# Editing a minibinder against a Knr4/Smi1-like protein

The target is a Knr4/Smi1-like domain-containing protein from Bacillota, possibly a single domain of it.

Target sequence: MSKIVTWKNSNGKLLGNEIVDAEKQLNVKFPQDYIEVVSENDGGYPHPNKFKFNDKEEVFNNLISFKEDDYSNIFEVLEDVFDRIVKGVIPIAEDPFGNLICFDFRDKKVPNVIFWNHEVADKDSEKSILFICETFTELLNMLY

Starting binder, 65 residues: GFAKMPPMKFPYITQDKIERLAAYVKALRDNGESDAEVNHFIEMVRAKYPPEVFQRFLRYVAENL

Folding the sequences together gives this model.
Amino acid sequence: MSKIVTWKNSNGKLLGNEIVDAEKQLNVKFPQDYIEVVSENDGGYPHPNKFKFNDKEEVFNNLISFKEDDYSNIFEVLEDVFDRIVKGVIPIAEDPFGNLICFDFRDKKVPNVIFWNHEVADKDSEKSILFICETFTELLNMLY
Amino acid sequence: GFAKMPPMKFPYITQDKIERLAAYVKALRDNGESDAEVNHFIEMVRAKYPPEVFQRFLRYVAENL
């Protein structure tokens, strides 16, 4: 049974081809469970919004937006981190600390969900990536 | 509503980190979150950063929020 998440302060429903265009530009296919959520709640802030992994508490602050007029859209985020993030790791959410929650598409078509630690990324790009869970829905079920 | 987070333009620079953390404090307060929720986040900051960064964060919050 999935946990109920309330999305606040979203850009609303995506009406155009924003996700398909991003998939083409990034050469990925986003999972359907993520598409269903983000297409209705672009850039939204979940409640509840905390989760634990590796014995640490983290914050799912907001979904990264596909809208070009959003200050923190996916292409702005990628531009800010492209020199530190491993190719095939695609941001989908951010936390208050400058870290990212990402899909990891490296060597696979169906991504898992990872944490990207910006504090480590300059020094060791492999250690910046920590496994969270298998699917976006699993991540949402971890929120409390 | 919610105050949006600043863009992630210089997340590796200490001052940008402080301003981003403060924006989250402001967002919590603007959204009417409890003092306990705000204090919980402040404790997360204390746990994550060296004391000198944490003290800069506290000073920035006091002076700007």
């Amino acid at each position: 049974m999935s946990k109920i998440v309330t999305w606040k302060n979203s850009n609303g429903k995506l009406l155009g081809n924003e996700i398909v265009d991003a998939e083409k530009q990034l050469n990925v296919k986003f999972p359907q469970d993520y598409i269903e959520v983000v297409s209705e709640n672009d850039g939204g802030y979940p409640h509840p919004n905390k989760f634990k992994f590796n014995d640490k508490e983290e914050v799912f602050n907001n979904l990264i937006s596909f809208k070009e007029d959003d200050y923190s859209n996916i292409f702005e985020v990628l531009e800010d981190v492209f020199d530190r993030i491993v190719k095939g790791v695609i941001p989908i959410a951010e936390d208050p600390f400058g870290n990212l929650i990402c899909f990891d598409f490296r060597d696979k078509k169906v991504p898992n969900v990872i944490f990207w630690n910006h504090e480590v990324a300059d020094k060791d790009s492999e250690k910046s990536i920590l496994f969270i869970c298998e699917t976006f829905t699993e991540l949402l079920n971890m929120l409390y | 509503g919610f105050a949006k987070m600043p863009p992630m333009k210089f997340p590796y620079i200490t001052q940008d980190k402080i301003e981003r953390l403060a924006a989250y404090v402001k967002a919590l307060r603007d959204n009417g979150e409890s003092d306990a929720e705000v204090n919980h986040f402040i404790e997360m900051v204390r746990a994550k950063y060296p004391p000198e960064v944490f003290q800069r964060f506290l000073r920035y919050v006091a002076e700007n929020l």

The site spans strands, loops and helices of the target, mixing ring-shaped side chains (Tyr45, Tyr71, Pro96, Phe97) with charged ones (Lys50, Glu57, Asp70, Asp80). Every structure and outcome here is computed, and none comes from measurement. Each mutant is made by editing the parent sequence, meaning the best binder so far.

## 1. Phe2Ile/Lys4Asp/Glu37His

Binder Phe2 rests against target Asn9 and Tyr45, while Lys4 and Glu37 form salt bridges to target Asp70 and Lys50. What does Phe2Ile/Lys4Asp/Glu37His do?

The mutant scores far below the parent sequence and has no reliable pose. Losing two charge pairs is a plausible cause, though the edits cannot be judged separately.

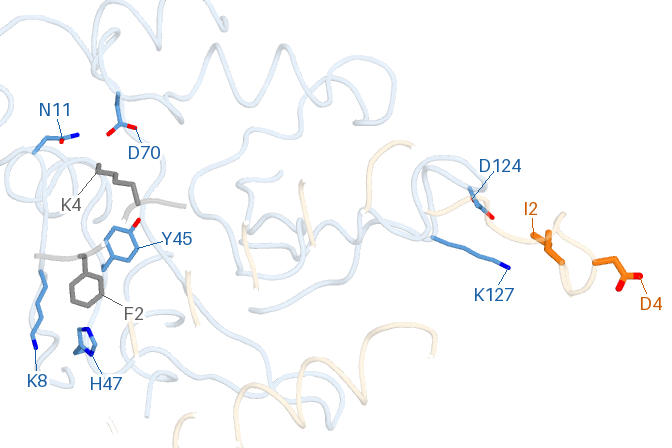
Phe2Ile/Lys4Asp near target Tyr45 and Asp70, with old side chains gray, new ones orange and target residues blue. Only one of the repeated predictions is pictured each time, with dashes for its possible hydrogen bonds; the discussion ignores those that don't recur across predictions.

## 2. Met8Arg/Tyr24Thr

Binder Met8 touches target Gly98, and Tyr24, in helix 1, hydrogen-bonds to target Asn49 while lying against Asn61 and Pro96. How does Met8Arg/Tyr24Thr fare?

It underperforms badly in silico, and its placement is uncertain. Threonine may be too short to replace the ring, but the arginine could also be responsible.

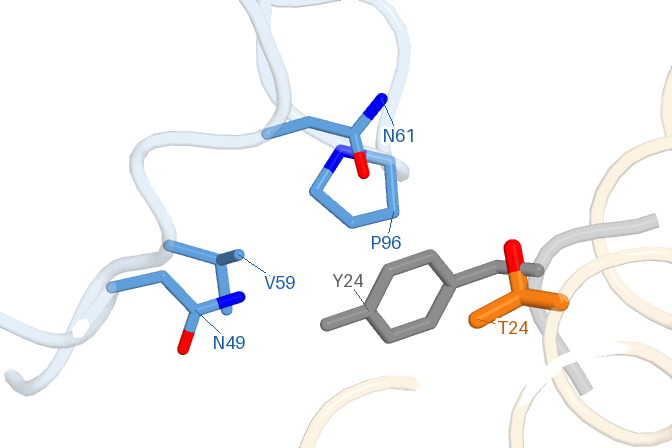
Tyr24Thr on the parent pose, beside target Asn49, Asn61 and Pro96.

## 3. Pro11Tyr/Tyr24Trp/His40Arg

Binder Pro11 grazes target Arg84 and His118, Tyr24 covers target Asn61 and Pro96, and His40 meets target Lys50 and Glu57. What follows when Pro11Tyr/Tyr24Trp/His40Arg enlarges all three?

The modelled interaction gets much weaker, with no dependable arrangement. Crowding at any of these positions might explain it.

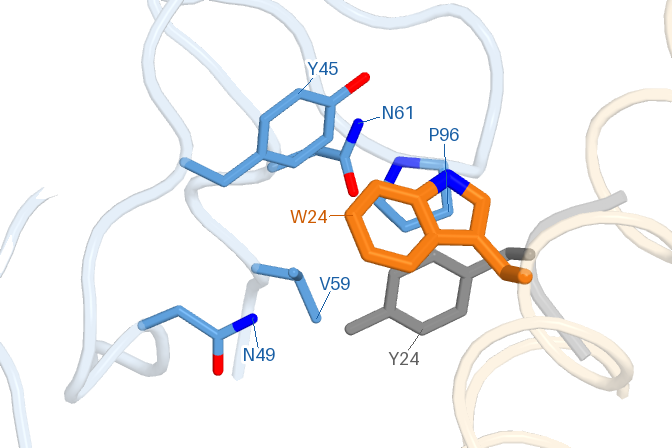
Tyr24Trp on the parent pose, with target Tyr45, Asn61 and Pro96.

## 4. Tyr24Arg

What happens when Tyr24Arg alone replaces the ring that meets target Asn49, Asn61 and Pro96?

This mutant scores far below the parent sequence and cannot be placed with confidence. Arginine can hydrogen-bond, but its flexible, charged chain probably fits this surface less well.

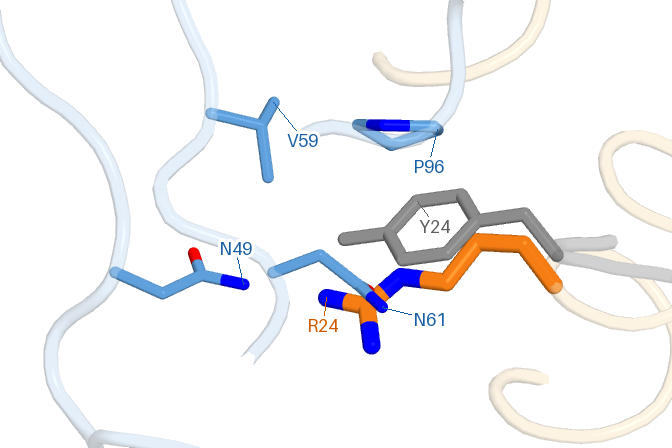
Tyr24Arg on the parent pose, near target Asn49, Val59 and Asn61.

## 5. Tyr24Trp

Tyr24Trp keeps an aromatic side chain facing target Asn49, Asn61 and Pro96. How does it compare?

The modelled interaction is again far weaker, without a trustworthy pose, so this edit alone could account for mutant 3. Taken with threonine and arginine, it suggests that tyrosine's particular size and hydroxyl suit the position.

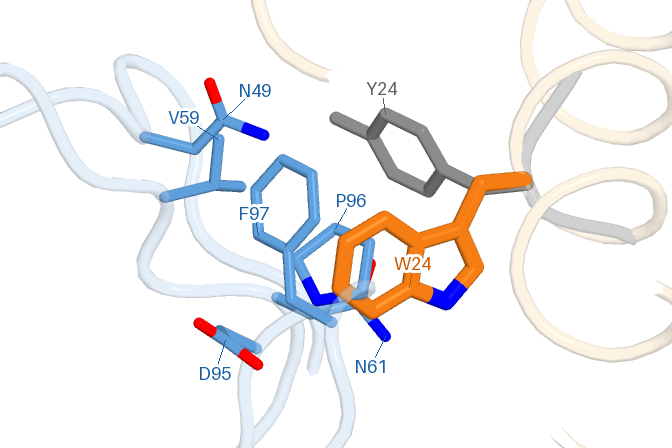
Tyr24Trp on the parent pose, with target Asn61, Pro96 and Phe97.

## 6. Pro6Arg

Pro6, in the binder's N-terminal loop, makes no lasting target contact. What does Pro6Arg change?

It scores above the parent sequence and is carried forward. Arg6 forms salt bridges with target Glu76 and Asp80 and hydrogen-bonds to the target Tyr71 backbone, while its own backbone bonds to target Glu94. Reaching this acidic patch apparently outweighs losses elsewhere, including binder Arg20's salt bridge to Glu94.

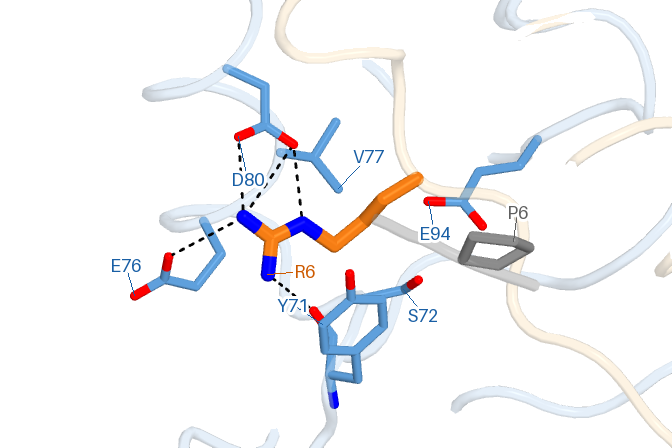
Pro6Arg among target Tyr71, Glu76, Asp80 and Glu94.

## 7. Arg20Ile/Leu21Asp

In binder helix 1, Arg20 hydrogen-bonds to the backbone of target Asp95 and Pro96, and Leu21 leans on target Phe97. What comes of Arg20Ile/Leu21Asp?

It underperforms heavily in silico, leaving no credible pose. Isoleucine's side chain cannot hydrogen-bond, and aspartate puts charge against a nonpolar ring, so either could be costly.

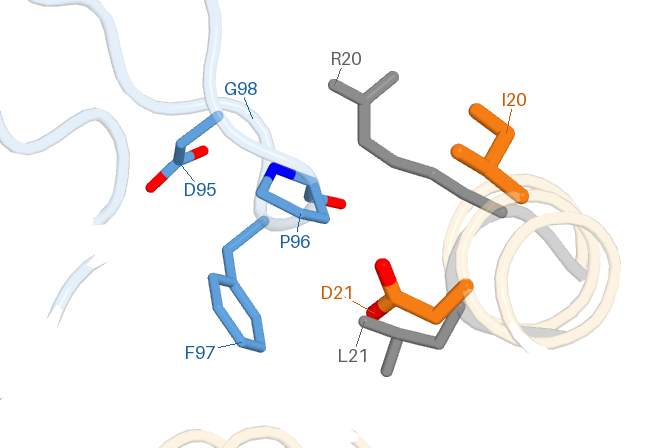
Arg20Ile/Leu21Asp on the parent pose, facing target Asp95, Pro96 and Phe97.

## 8. Ala3Thr/Lys48Met

Binder Ala3 bonds through its backbone to target Tyr45 and Asn61, while Lys48 pairs with target Glu58 and touches Phe97. How does Ala3Thr/Lys48Met score?

It falls far below the parent sequence, and its position is unresolved. Methionine cannot keep the salt bridge, but the contacts do not clearly explain so large a drop.

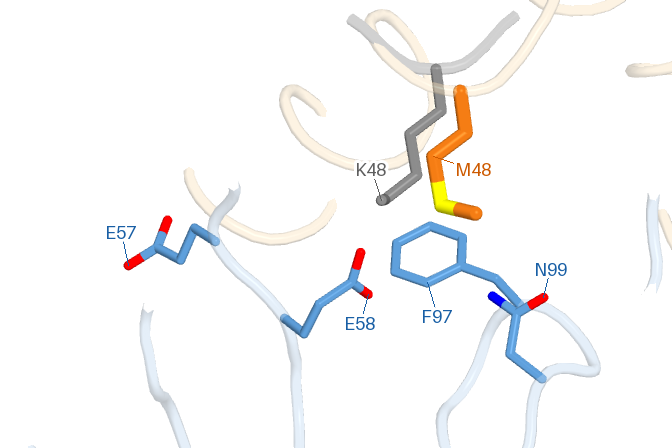
Lys48Met on the parent pose, beside target Glu58 and Phe97.

## 9. Phe2Tyr/Lys48Glu

Binder Phe2 contacts target Lys8, Asn9 and Tyr45, and Lys48 still pairs with target Glu58. What is the effect of Phe2Tyr/Lys48Glu?

The two designs score about level, so the parent sequence stays. Tyr2 keeps the same neighbours, and Glu48 pairs with target Lys56 while still touching Phe97. Switching partners may compensate for the charge reversal.

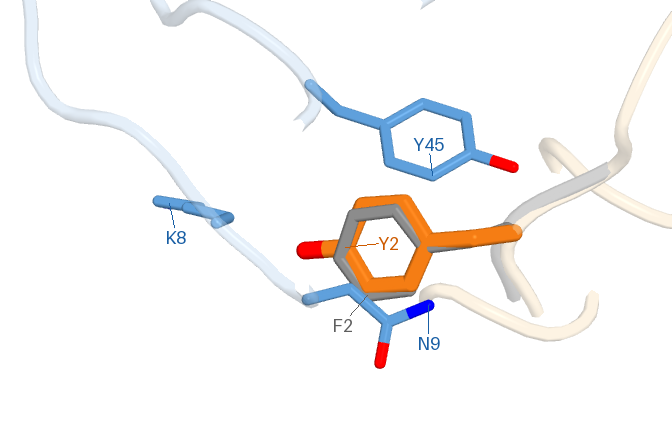
Phe2Tyr with target Lys8, Asn9 and Tyr45.

## 10. His40Lys

His40, in binder helix 2, lies against target Lys50 and Glu57 and hydrogen-bonds to the latter. Where does His40Lys lead?

The modelled interaction becomes much weaker. Lys40 gains a salt bridge to Glu57, but both it and binder Met44 lose their packing against that residue. Poorer packing and a positive charge beside target Lys50 may outweigh the new pair.

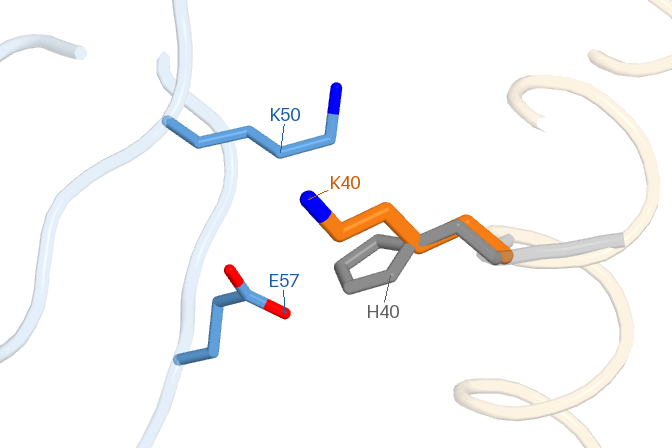
His40Lys beside target Lys50 and Glu57.

## 11. Lys4Glu/Leu21Phe/Phe41Leu

Binder Lys4 pairs with target Asp70, Leu21 touches target Phe97, and Phe41 covers target Pro96 and Phe97. How does Lys4Glu/Leu21Phe/Phe41Leu perform?

It scores far lower, with no convincing pose. Repulsion from Asp70 and a disturbed fit around Phe97 are both possible causes.

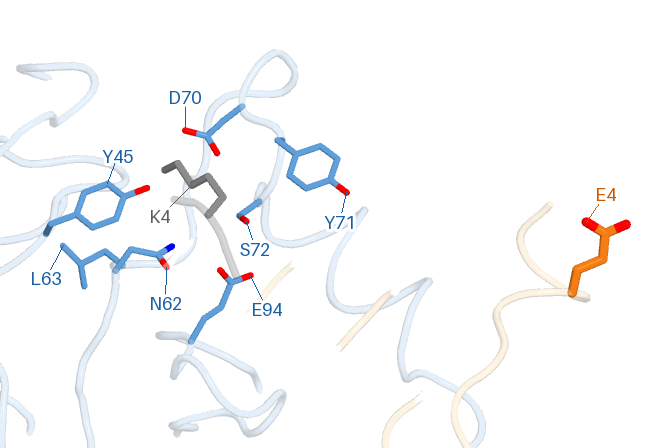
Lys4Glu on the parent pose, near target Tyr45, Asp70 and Tyr71.

## 12. Met44Ile

Met44, in binder helix 2, stretches across target Glu57, Glu58, Val59 and Phe97. What does Met44Ile bring?

The modelled interaction gets stronger, and the edit joins the parent sequence. Ile44 contacts target Lys50, Glu57 and Phe97, and the binder's loop gains contacts with target Trp116 and His118. The compact, branched side chain may let the binder settle differently.

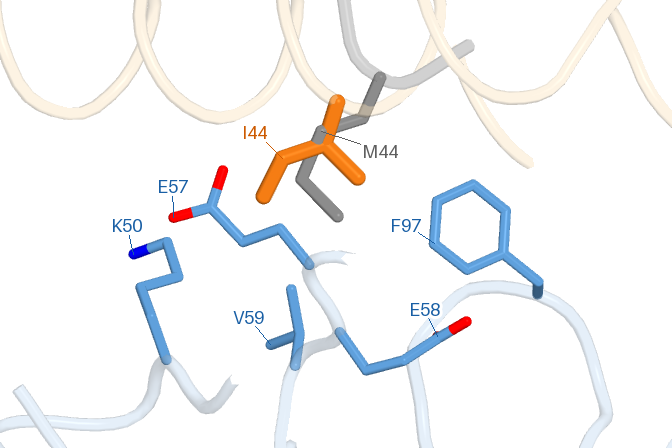
Met44Ile among target Lys50, Glu57, Val59 and Phe97.

## 13. Phe2Met

Binder Phe2 sits against target Lys8, Asn9 and Tyr45. What happens with Phe2Met?

This mutant outperforms the parent sequence in silico and replaces it. Met2 still touches Asn9 and Tyr45 and adds a backbone hydrogen bond to Tyr45, perhaps because a flexible side chain lets the backbone approach.

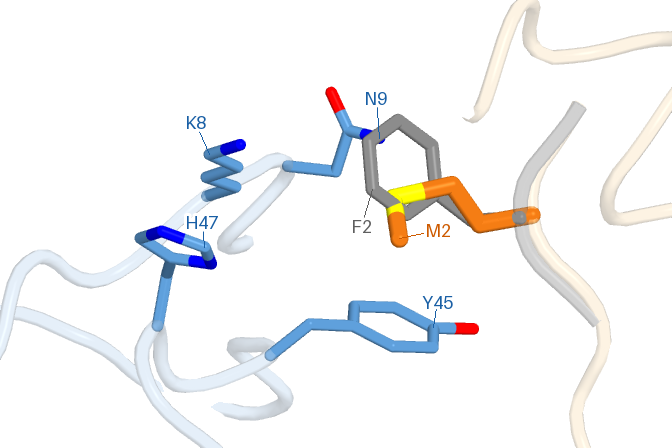
Phe2Met near target Lys8, Asn9, Tyr45 and His47.

## 14. Tyr12Gln

Binder loop residue Tyr12 only brushes target Asp122. Does Tyr12Gln make a difference?

It scores below the parent sequence and is dropped. Gln12 grazes target His118, while binder Pro7 trades target Gly98 and Trp116 for Val77, and binder Arg6 loses packing against target Glu76. The tyrosine may help indirectly by shaping the loop.

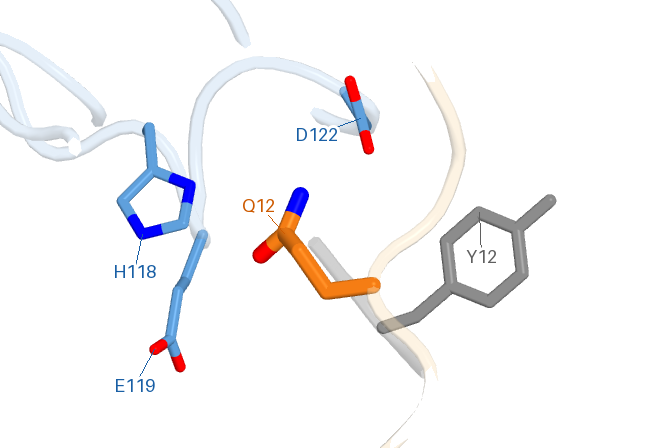
Tyr12Gln with target His118, Glu119 and Asp122.

## 15. Ala3Val/Val53Phe

Binder Ala3 makes backbone bonds to target Tyr45 and Asn61, whereas Val53, in helix 3, has no persistent target contact. How does Ala3Val/Val53Phe compare?

It scores above the parent sequence, and both edits are kept. Val3 retains those bonds, Phe53 stays off the interface, and binder Met2 loses its backbone bond to Tyr45. The contacts do not explain the gain.

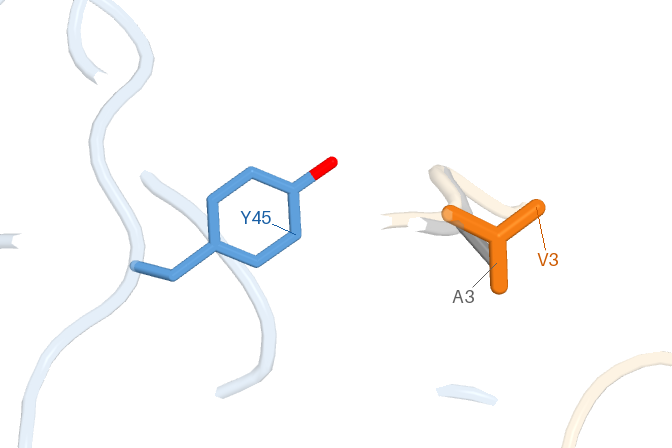
Ala3Val beside target Tyr45.

## 16. Met8Pro/Phe10Arg/Ile13Thr

Binder Met8 touches target His118 and makes a backbone bond to target Arg84, while Phe10 and Ile13 lack steady target contacts. What results from Met8Pro/Phe10Arg/Ile13Thr?

The modelled interaction strengthens, and all three edits are carried forward. Pro8 meets target Gly98 and His118, and Thr13 makes no lasting contact. Arg10 bridges to target Asp83 and Asp122 despite the like charge of nearby Arg84. These salt bridges plausibly help, though no edit is tested alone.

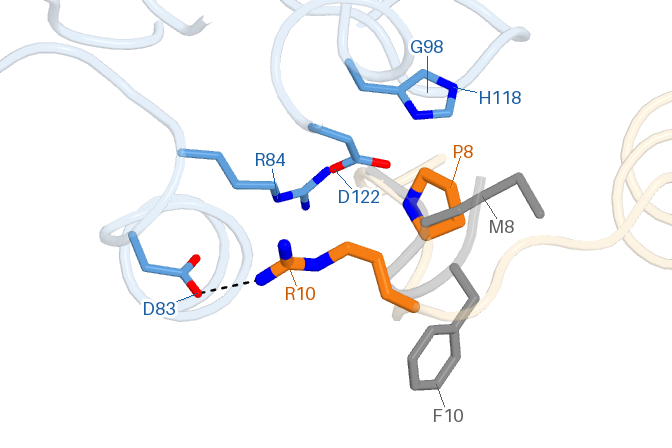
Met8Pro/Phe10Arg with target Asp83, Arg84, His118 and Asp122.

## 17. Lys4Val/Glu37Met

Binder Lys4 pairs with target Asp70 amid Gly43, Tyr45, Asn62, Tyr71 and Ser72, and binder Glu37 pairs with target Lys50. What does the nonpolar combination Lys4Val/Glu37Met do?

It underperforms in silico, so the parent sequence stands. Val4 touches only Tyr71, Met37 merely skims the target, and binder Val3 and Met5 each lose a backbone bond. The missing salt bridges and a looser loop probably contribute.

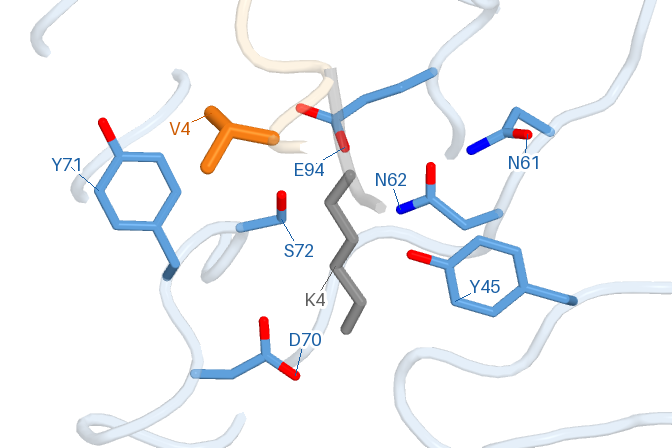
Lys4Val near target Tyr45, Asp70 and Tyr71.

## What the target wants from a binder

The best design carries Phe2Met/Ala3Val/Pro6Arg/Met8Pro/Phe10Arg/Ile13Thr/Met44Ile/Val53Phe. It scores far above the start, with a confidently predicted interface.

Final sequence: GMVKMRPPKRPYTTQDKIERLAAYVKALRDNGESDAEVNHFIEIVRAKYPPEFFQRFLRYVAENL

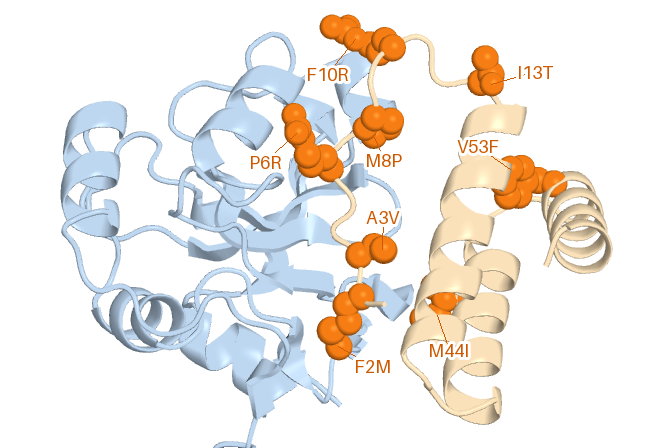
The final complex, with the target pale blue, the binder pale orange and side chains that differ from the start as orange spheres.

In the binder's N-terminal loop, the predictions favor long, positive side chains facing target acids: Lys4 at Asp70, Arg6 at Glu76 and Asp80, and Arg10 at Asp83 and Asp122. Of these, only Arg6 is supported by a single edit. Methionine is favored at position 2, and tyrosine over glutamine at 12.

On the binder's helices, they favor nonpolar Leu21, Phe41 and Ile44 around target Phe97, with Tyr24 against target Asn61 and Pro96, and His40 beside target Lys50 and Glu57.

The predictions argue most clearly against arginine or tryptophan at binder position 24 and lysine at 40. Combined edits also suggest avoiding acidic residues at 4 and 21, and keeping the salt bridges made by Lys4 and Glu37.